Editing a minibinder against a polyhydroxyalkanoic acid system protein

The target is a polyhydroxyalkanoic acid system protein from Planctomycetales.

Target sequence: MPSFNVQVPHSLGQDAAKARMDSFLETMEKKYKDQISDMDGSWSDNILNFSFNTFGIKIDGKMTVAEDNVQMDGELPFAAMMFKGKIASGIQEALEKALA

Starting binder sequence: DEEEEEDEEQLRLLYRKYPGEPRLVAAVAFLIIMFYDLADDDDDDDDEDEERRRRRRRFIRLARRILEAAKRRLAA

Computed backbone of the complex, before any changes:
Amino acid sequence: MPSFNVQVPHSLGQDAAKARMDSFLETMEKKYKDQISDMDGSWSDNILNFSFNTFGIKIDGKMTVAEDNVQMDGELPFAAMMFKGKIASGIQEALEKALA
Amino acid sequence: DEEEEEDEEQLRLLYRKYPGEPRLVAAVAFLIIMFYDLADDDDDDDDEDEERRRRRRRFIRLARRILEAAKRRLAA
Repeated sequence: MPSFNVQVPHSLGQDAAKARMDSFLETMEKKYKDQISDMDGSWSDNILNFSFNTFGIKIDGKMTVAEDNVQMDGELPFAAMMFKGKIASGIQEALEKALA
Repeated sequence: DEEEEEDEEQLRLLYRKYPGEPRLVAAVAFLIIMFYDLADDDDDDDDEDEERRRRRRRFIRLARRILEAAKRRLAA
């Protein structure tokens, strides 16, 4: 049950960063609608819990939004373990753009 | 360089490692493709290094090949 953790700094403040994370999930869902199903996102205070299904495989994670950073934690299928670094790097870069 | 070749070799081996699980193979390949595509924002030109762009494109192209092979098995 491999997991990843990515942390990205920002200077938006918590409220603006929360809005950016909602948009991030919306973009994923819209852009990849043919490969992603059952996208779900739910806020608990400053934590956005999300999940989606791709090719019958469920992916779960959360984004913890603070005043000056966002941290994403997620779980990957075991087959993805050796690509964990590549996937985390892609996520890092995607969040950096989303929070710019 | 050595790390890039190892990553590509592991990606080619993904299909062999999970021969009865085309869904799992497709999902892994898709996650790679999606997150690198999301990193290339349509209104941001961050590709500062032509060599880095070329290496990324090659890796993504391989991931797309693996995804399509897995999808063909799902359709069969």

Every structure and binding outcome described here is a computational prediction, not a measurement.

What does Gln10Leu + Asp37Glu do to the starting binder? Gln10, in helix 1, rests on target Met82 and Phe83. Asp37, in helix 2, forms a salt bridge with target Lys31 and a hydrogen bond with Tyr32.

Prediction: The variant binds more tightly and becomes the parent sequence. Leu10 keeps the Phe83 contact, plausibly a good match for a nonpolar side chain. Glu37 loses the salt bridge but keeps the hydrogen bond. Neither edit can be credited alone.

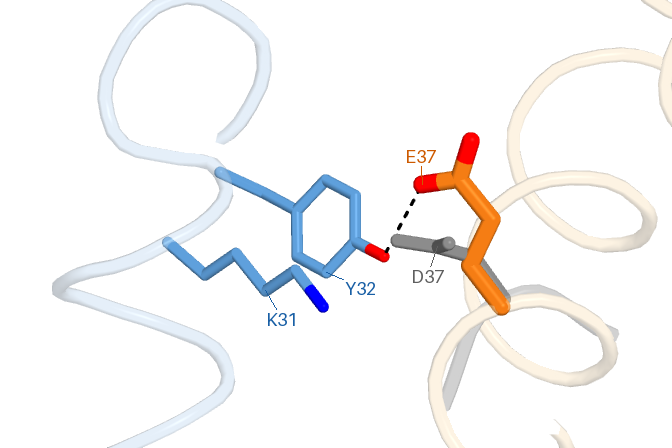
Asp37Glu beside target Lys31 and Tyr32, with the old side chain gray, the new one orange and target residues blue. In every panel, a dashed line is a polar contact in that particular model; the description keeps to bonds found in a majority of the models.

How does Ala26Tyr + Ala39Leu fare? Both alanines are in helix 2, Ala26 against target Phe55 and Ala39 against target Glu93 and Ala94, with a backbone hydrogen bond to Lys97.

Prediction: Binding is far weaker. Tyr26 still meets Phe55, but binder Phe30 no longer does, and Leu39 retains only Glu93. Extra bulk at either site may disturb a close fit.

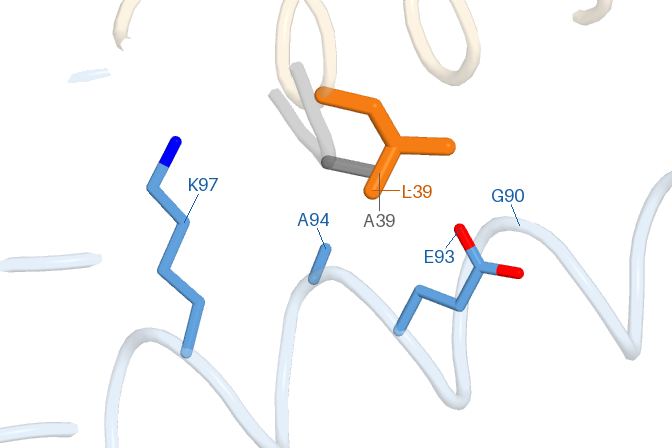
Ala39Leu with target Glu93, Ala94 and Lys97.

What about Ala39His alone, changing the same small residue beside target Glu93, Ala94 and Lys97?

Prediction: It binds worse. His39 hydrogen-bonds to Glu93, but the Ala94 contact disappears, as does binder Arg56's salt bridge to Glu93. Leucine also lost Ala94, suggesting that this spot suits a small side chain.

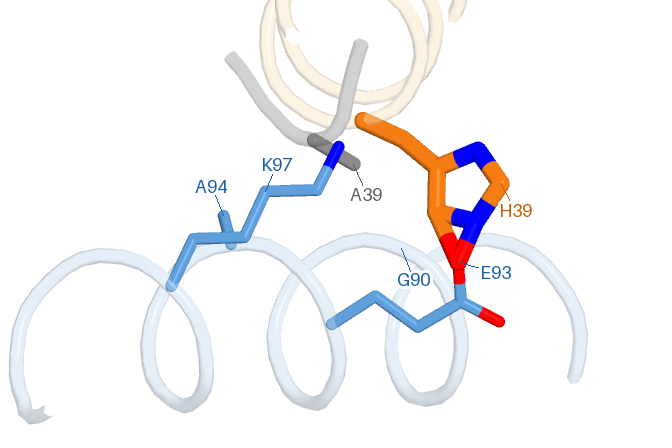
Ala39His with target Glu93, Ala94 and Lys97.

Binder Glu37 lies against target Tyr32 and hydrogen-bonds to it. What follows from Glu37Leu?

Prediction: The variant binds much more weakly. Leu37 only grazes target Lys31 and Tyr32. Its side chain cannot form hydrogen bonds, which probably explains the loss.

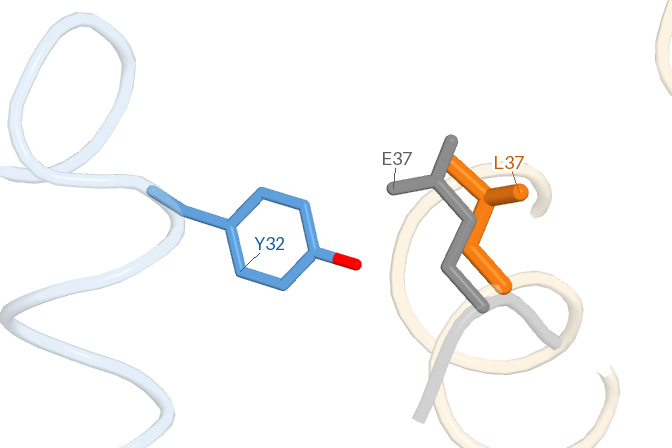
Glu37Leu next to target Tyr32.

What happens with Tyr18Gln, at a helix 1 residue that touches target Ala79?

Prediction: Binding weakens. Gln18 still reaches Ala79, so the contacts explain little, though a ring may cover this nonpolar spot better than an amide.

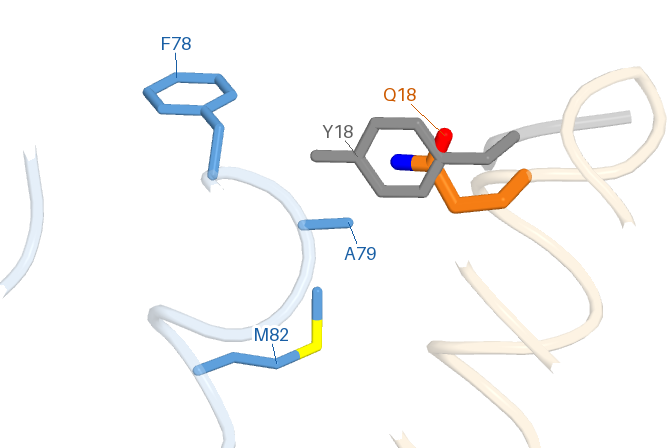
Tyr18Gln near target Phe78, Ala79 and Met82.

Where does Leu24Tyr + Arg56Gly lead? Leu24, in helix 2, sits on target Pro77 and Ala79. Arg56, in helix 3, pairs with target Glu93 but is also near the like charge of Lys97.

Prediction: This variant binds worse. Tyr24 trades Ala79 for target Ile57, and Gly56 makes no lasting contact. The lost salt bridge, glycine's tendency to loosen helices or the bulkier ring could each contribute.

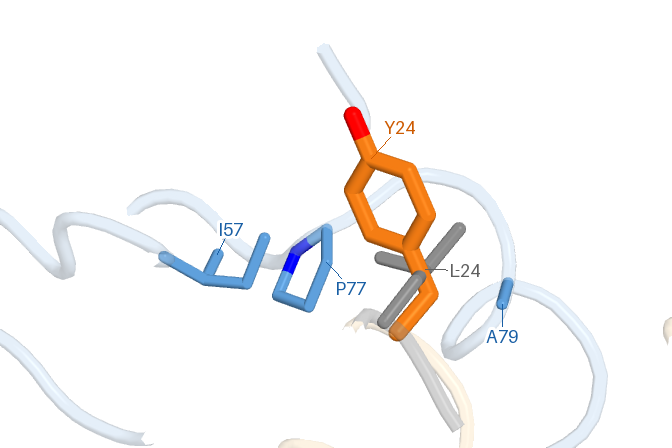
Leu24Tyr among target Ile57, Pro77 and Ala79.

And Glu37Gln, which removes the charge from the binder's hydrogen-bond partner for target Tyr32?

Prediction: Binding is about the same, and the parent sequence keeps Glu37. Gln37 preserves both the packing and the hydrogen bond. Set beside the leucine result, this suggests that hydrogen bonding matters more here than charge.

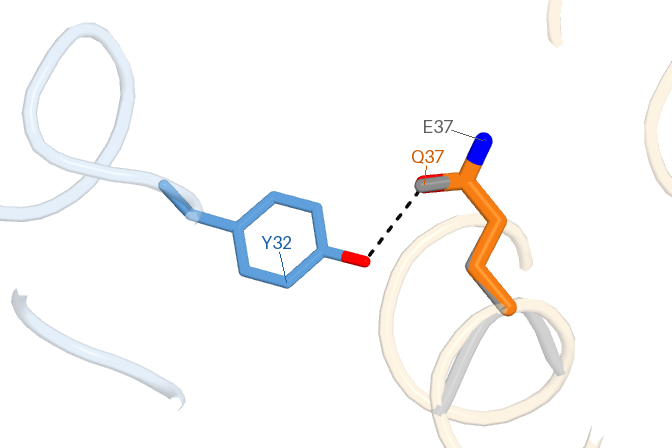
Glu37Gln next to target Tyr32.

What comes of Glu9Arg, at a helix 1 position with no stable contact with the target?

Prediction: The variant binds better, and Arg9 joins the parent sequence. It makes no stable contact either, so the interface does not explain the gain. A more favorable charge balance in this acidic stretch of the binder is one possibility.

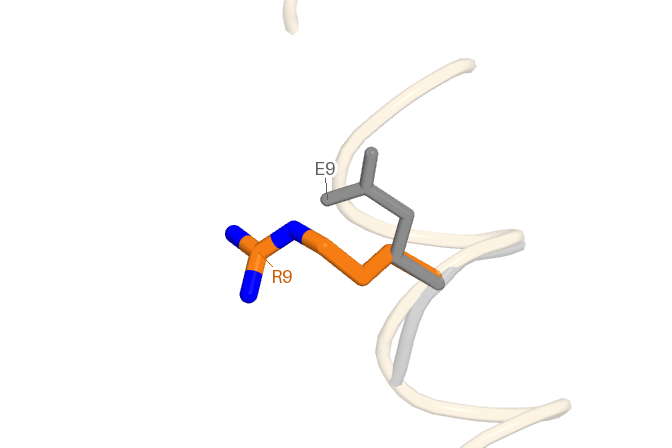
Glu9Arg, with no target residue close enough to be drawn.

How does the binder respond to Ala27Asp + Met34Phe in helix 2? Ala27 faces target Ile57, and Met34 lies against target Met28 and Tyr32.

Prediction: It binds far worse, and cannot be placed reliably on the target, so its contacts are unknown. A charge against isoleucine or a rigid ring replacing flexible methionine could be responsible.

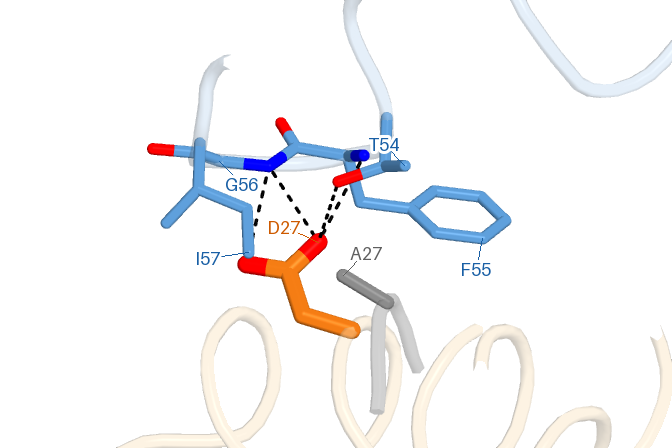
Ala27Asp near target Thr54, Phe55 and Ile57.

What is the effect of Lys17Met + Ile32Phe? Lys17, in helix 1, just brushes target Met82, while Ile32, in helix 2, contacts target Phe83 and Ile87.

Prediction: Binding is tighter, and both edits enter the parent sequence. Met17 reaches Phe83, and Phe32 adds target Lys86 to the isoleucine's contacts. Binder Tyr36 also gains a hydrogen bond to the backbone of target Gly90. Fuller nonpolar coverage around Phe83 is a likely reason, though the edits' shares are unknown.

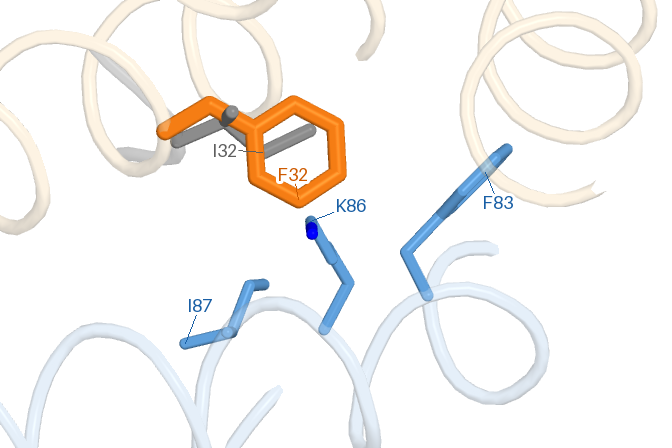
Ile32Phe with target Phe83, Lys86 and Ile87.

What would Leu10Phe + Phe30Met do? Leu10 now touches target Phe83 and Lys86. Phe30, in helix 2, spans target Tyr32, Gln35, Ile36, Thr54 and Phe55.

Prediction: The pair binds more weakly. Phe10 keeps the leucine's partners, but Met30 misses Ile36 and Thr54, and binder Met17 leaves Phe83. A slim chain may fill the site at position 30 less well than a ring.

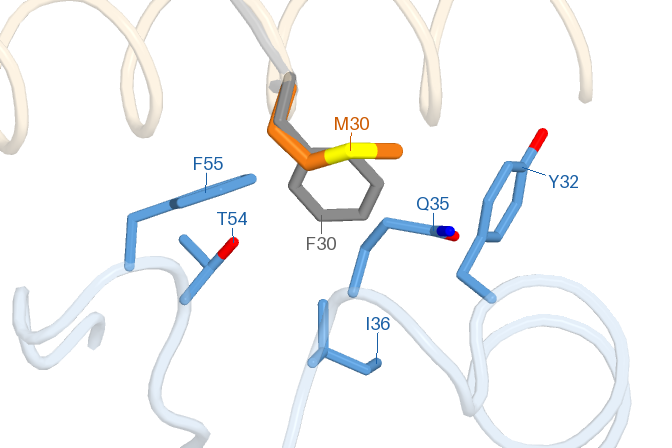
Phe30Met among target Tyr32, Gln35, Ile36, Thr54 and Phe55.

Binder Phe35, in helix 2, nestles against target Phe24, Gly90 and Ile91. What does Phe35Arg bring?

Prediction: Binding is much worse. Arg35 hydrogen-bonds to target Ser89 and the Lys86 backbone but abandons Phe24 and Ile91. The polar bonds apparently cannot repay the loss of hydrophobic packing.

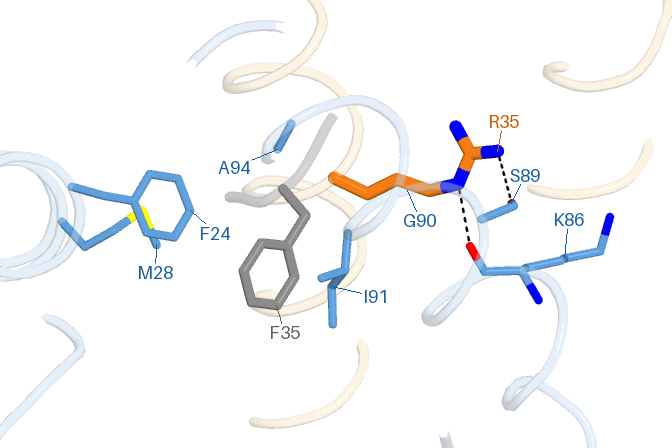
Phe35Arg with target Phe24, Lys86, Ser89, Gly90 and Ile91.

How does Leu10Ile + Leu14Tyr turn out? Both helix 1 leucines touch target Phe83, and Leu10 also touches Lys86.

Prediction: The variant binds far more weakly. Tyr14 spreads onto target Ala79 and Met82, but Ile10 loses Lys86, binder Met17 loses Phe83, and binder Tyr36 loses its bond to target Gly90. The larger ring may displace its neighbors, so wider contact need not mean a better fit.

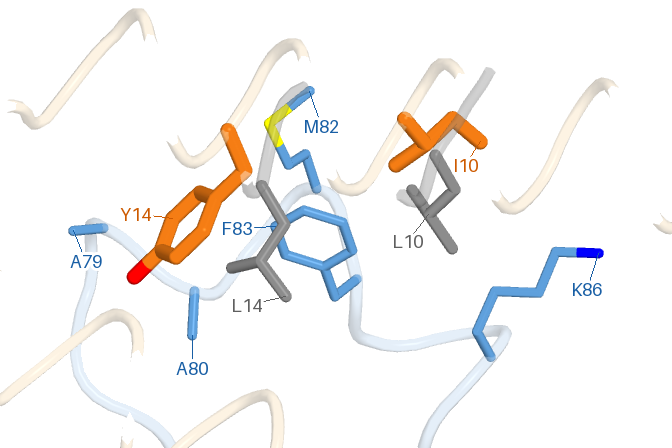
Leu14Tyr and Leu10Ile near target Ala79, Met82, Phe83 and Lys86.

What of Leu10Met + Tyr36Gln? Leu10 contacts target Phe83 and Lys86. Tyr36, in helix 2, lies over target Lys86 and Gly90 and hydrogen-bonds to their backbone.

Prediction: A large drop in binding follows. Met10 swaps Lys86 for target Met82, and Gln36 hardly reaches the tyrosine's partners. Losing both the ring's packing and its hydrogen bonds is a plausible cause, though that edit is not isolated.

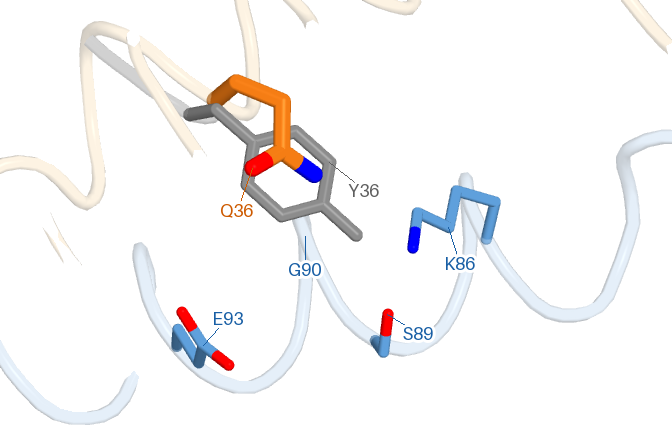
Tyr36Gln near target Lys86, Ser89, Gly90 and Glu93.

What results from Phe35Leu + Leu38Glu in helix 2? Phe35 meets target Phe24, Gly90 and Ile91, and Leu38 meets target Phe24 and Tyr32.

Prediction: Binding is essentially unchanged, and the parent sequence stays. Both positions lose Phe24, but Leu35 packs against target Ile87, Gly90 and Ile91. Glu38 forms a salt bridge with target Lys31 and a hydrogen bond with Tyr32. Gains and losses may cancel.

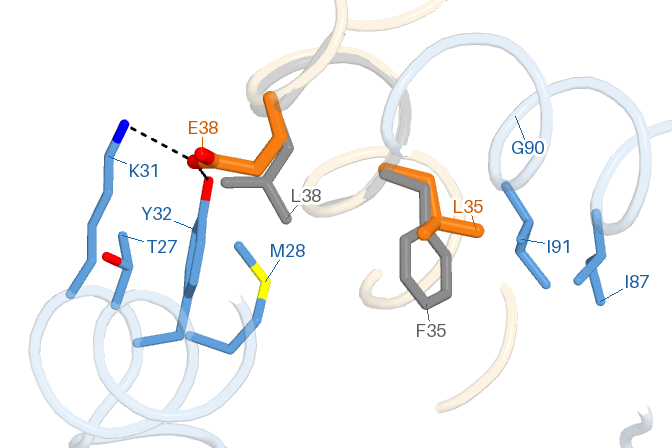
Leu38Glu and Phe35Leu with target Lys31, Tyr32, Ile87, Gly90 and Ile91.

How does Tyr36Val + Asp40Ser compare? Tyr36 packs and hydrogen-bonds at target Lys86 and Gly90, while Asp40, in a loop, makes a backbone hydrogen bond to target Lys97.

Prediction: It binds much worse. Val36 has no persistent contact, and Ser40 scarcely meets Lys97. Like glutamine, valine seems to lack the tyrosine's reach, although Ser40 may share the blame.

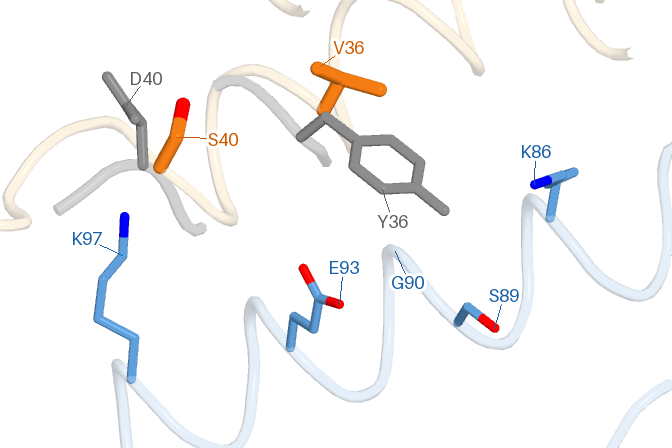
Tyr36Val and Asp40Ser near target Lys86, Gly90 and Lys97.

And Phe35Ser, replacing the binder ring that sits on target Phe24, Gly90 and Ile91?

Prediction: Binding is far weaker. Ser35 borders target Ile87, Gly90 and Ile91, as leucine did, but is small and polar. Together, the arginine, leucine and serine variants suggest that this site needs nonpolar bulk.

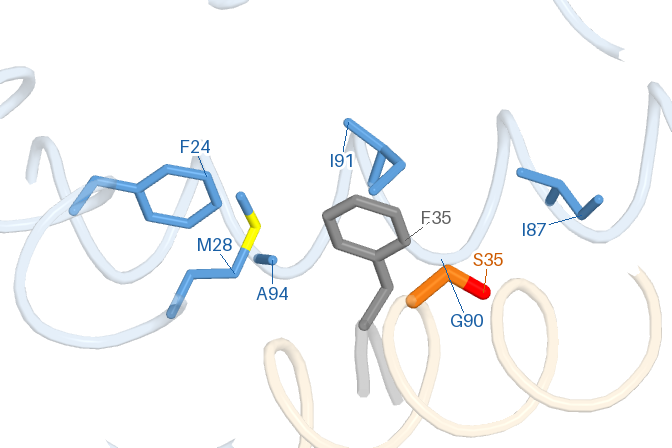
Phe35Ser with target Phe24, Ile87, Gly90 and Ile91.

What happens with Leu31Phe + Phe32Met in helix 2? Leu31 touches target Phe52, and Phe32 covers target Phe83, Lys86 and Ile87.

Prediction: The variant binds about as well as the parent sequence, which is retained. Phe31 extends to target Phe4, Ile59 and Ile87, while Met32 gives up Lys86. Better filling at one position may offset poorer coverage at the other.

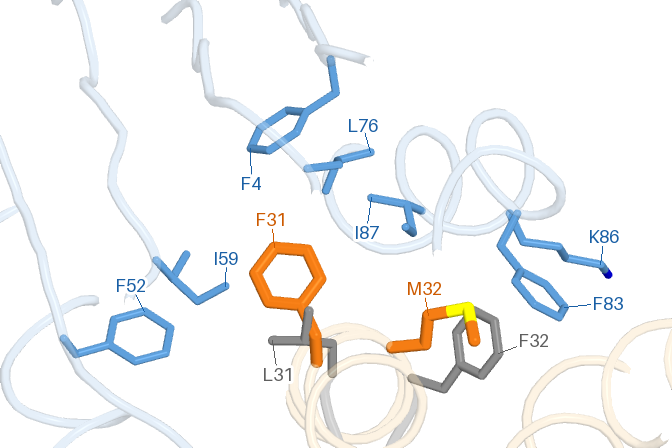
Leu31Phe and Phe32Met among target Phe4, Phe52, Ile59, Phe83 and Ile87.

What does Phe32Val + Glu37Met do? Phe32 rests on target Phe83, Lys86 and Ile87, and Glu37 hydrogen-bonds to target Tyr32.

Prediction: It binds much more weakly. Val32 loses Lys86, and Met37 only skims target Lys31 and Tyr32. The missing hydrogen bond echoes Glu37Leu, and the smaller valine may add to the cost.

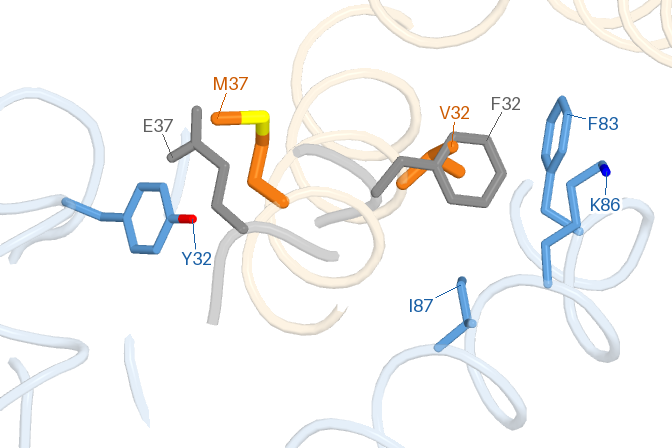
Phe32Val and Glu37Met with target Tyr32, Phe83, Lys86 and Ile87.

The best design overall carries Glu9Arg + Gln10Leu + Lys17Met + Ile32Phe + Asp37Glu. It is predicted to bind far more tightly than the starting binder, with a confidently modelled interface.

Final binder sequence: DEEEEEDERLLRLLYRMYPGEPRLVAAVAFLFIMFYELADDDDDDDDEDEERRRRRRRFIRLARRILEAAKRRLAA

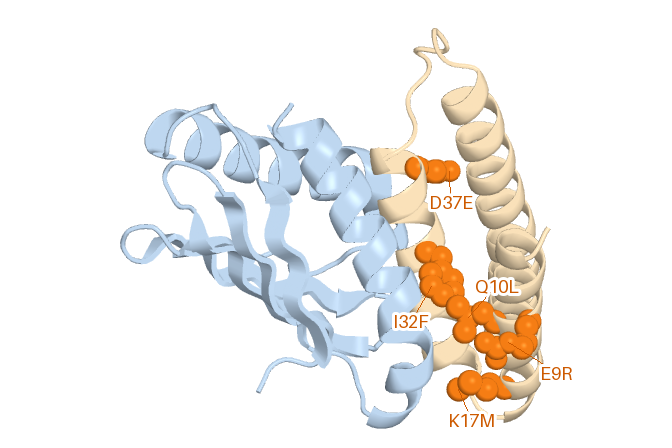
The whole final complex, with the target pale blue, the binder pale orange and side chains that differ from the start as orange spheres.

What, then, does this target want from a binder? The predictions favor a largely hydrophobic face on helix 2, with Phe30 beside target Tyr32 and Phe55, a large nonpolar residue at 35 against target Gly90 and Ile91, and sizable nonpolar side chains at 31 and 32. Binder Phe32 joins Leu10, Leu14 and Met17 of helix 1 around target Phe83.

The favored polar contacts are Tyr36 to the backbone of target Lys86 and Gly90, Glu or Gln at 37 to target Tyr32, and Arg56 to target Glu93. Away from the interface, arginine is preferred to glutamate at 9, for unclear reasons.

The predictions argue against charged or small polar residues at 35, nonpolar ones at 37, bulk at 39 and glutamine at 18. Less certainly, since these edits came in pairs, they also discourage shortening Tyr36, replacing Phe30, enlarging Leu14 or Ala26, and putting a charge at 27.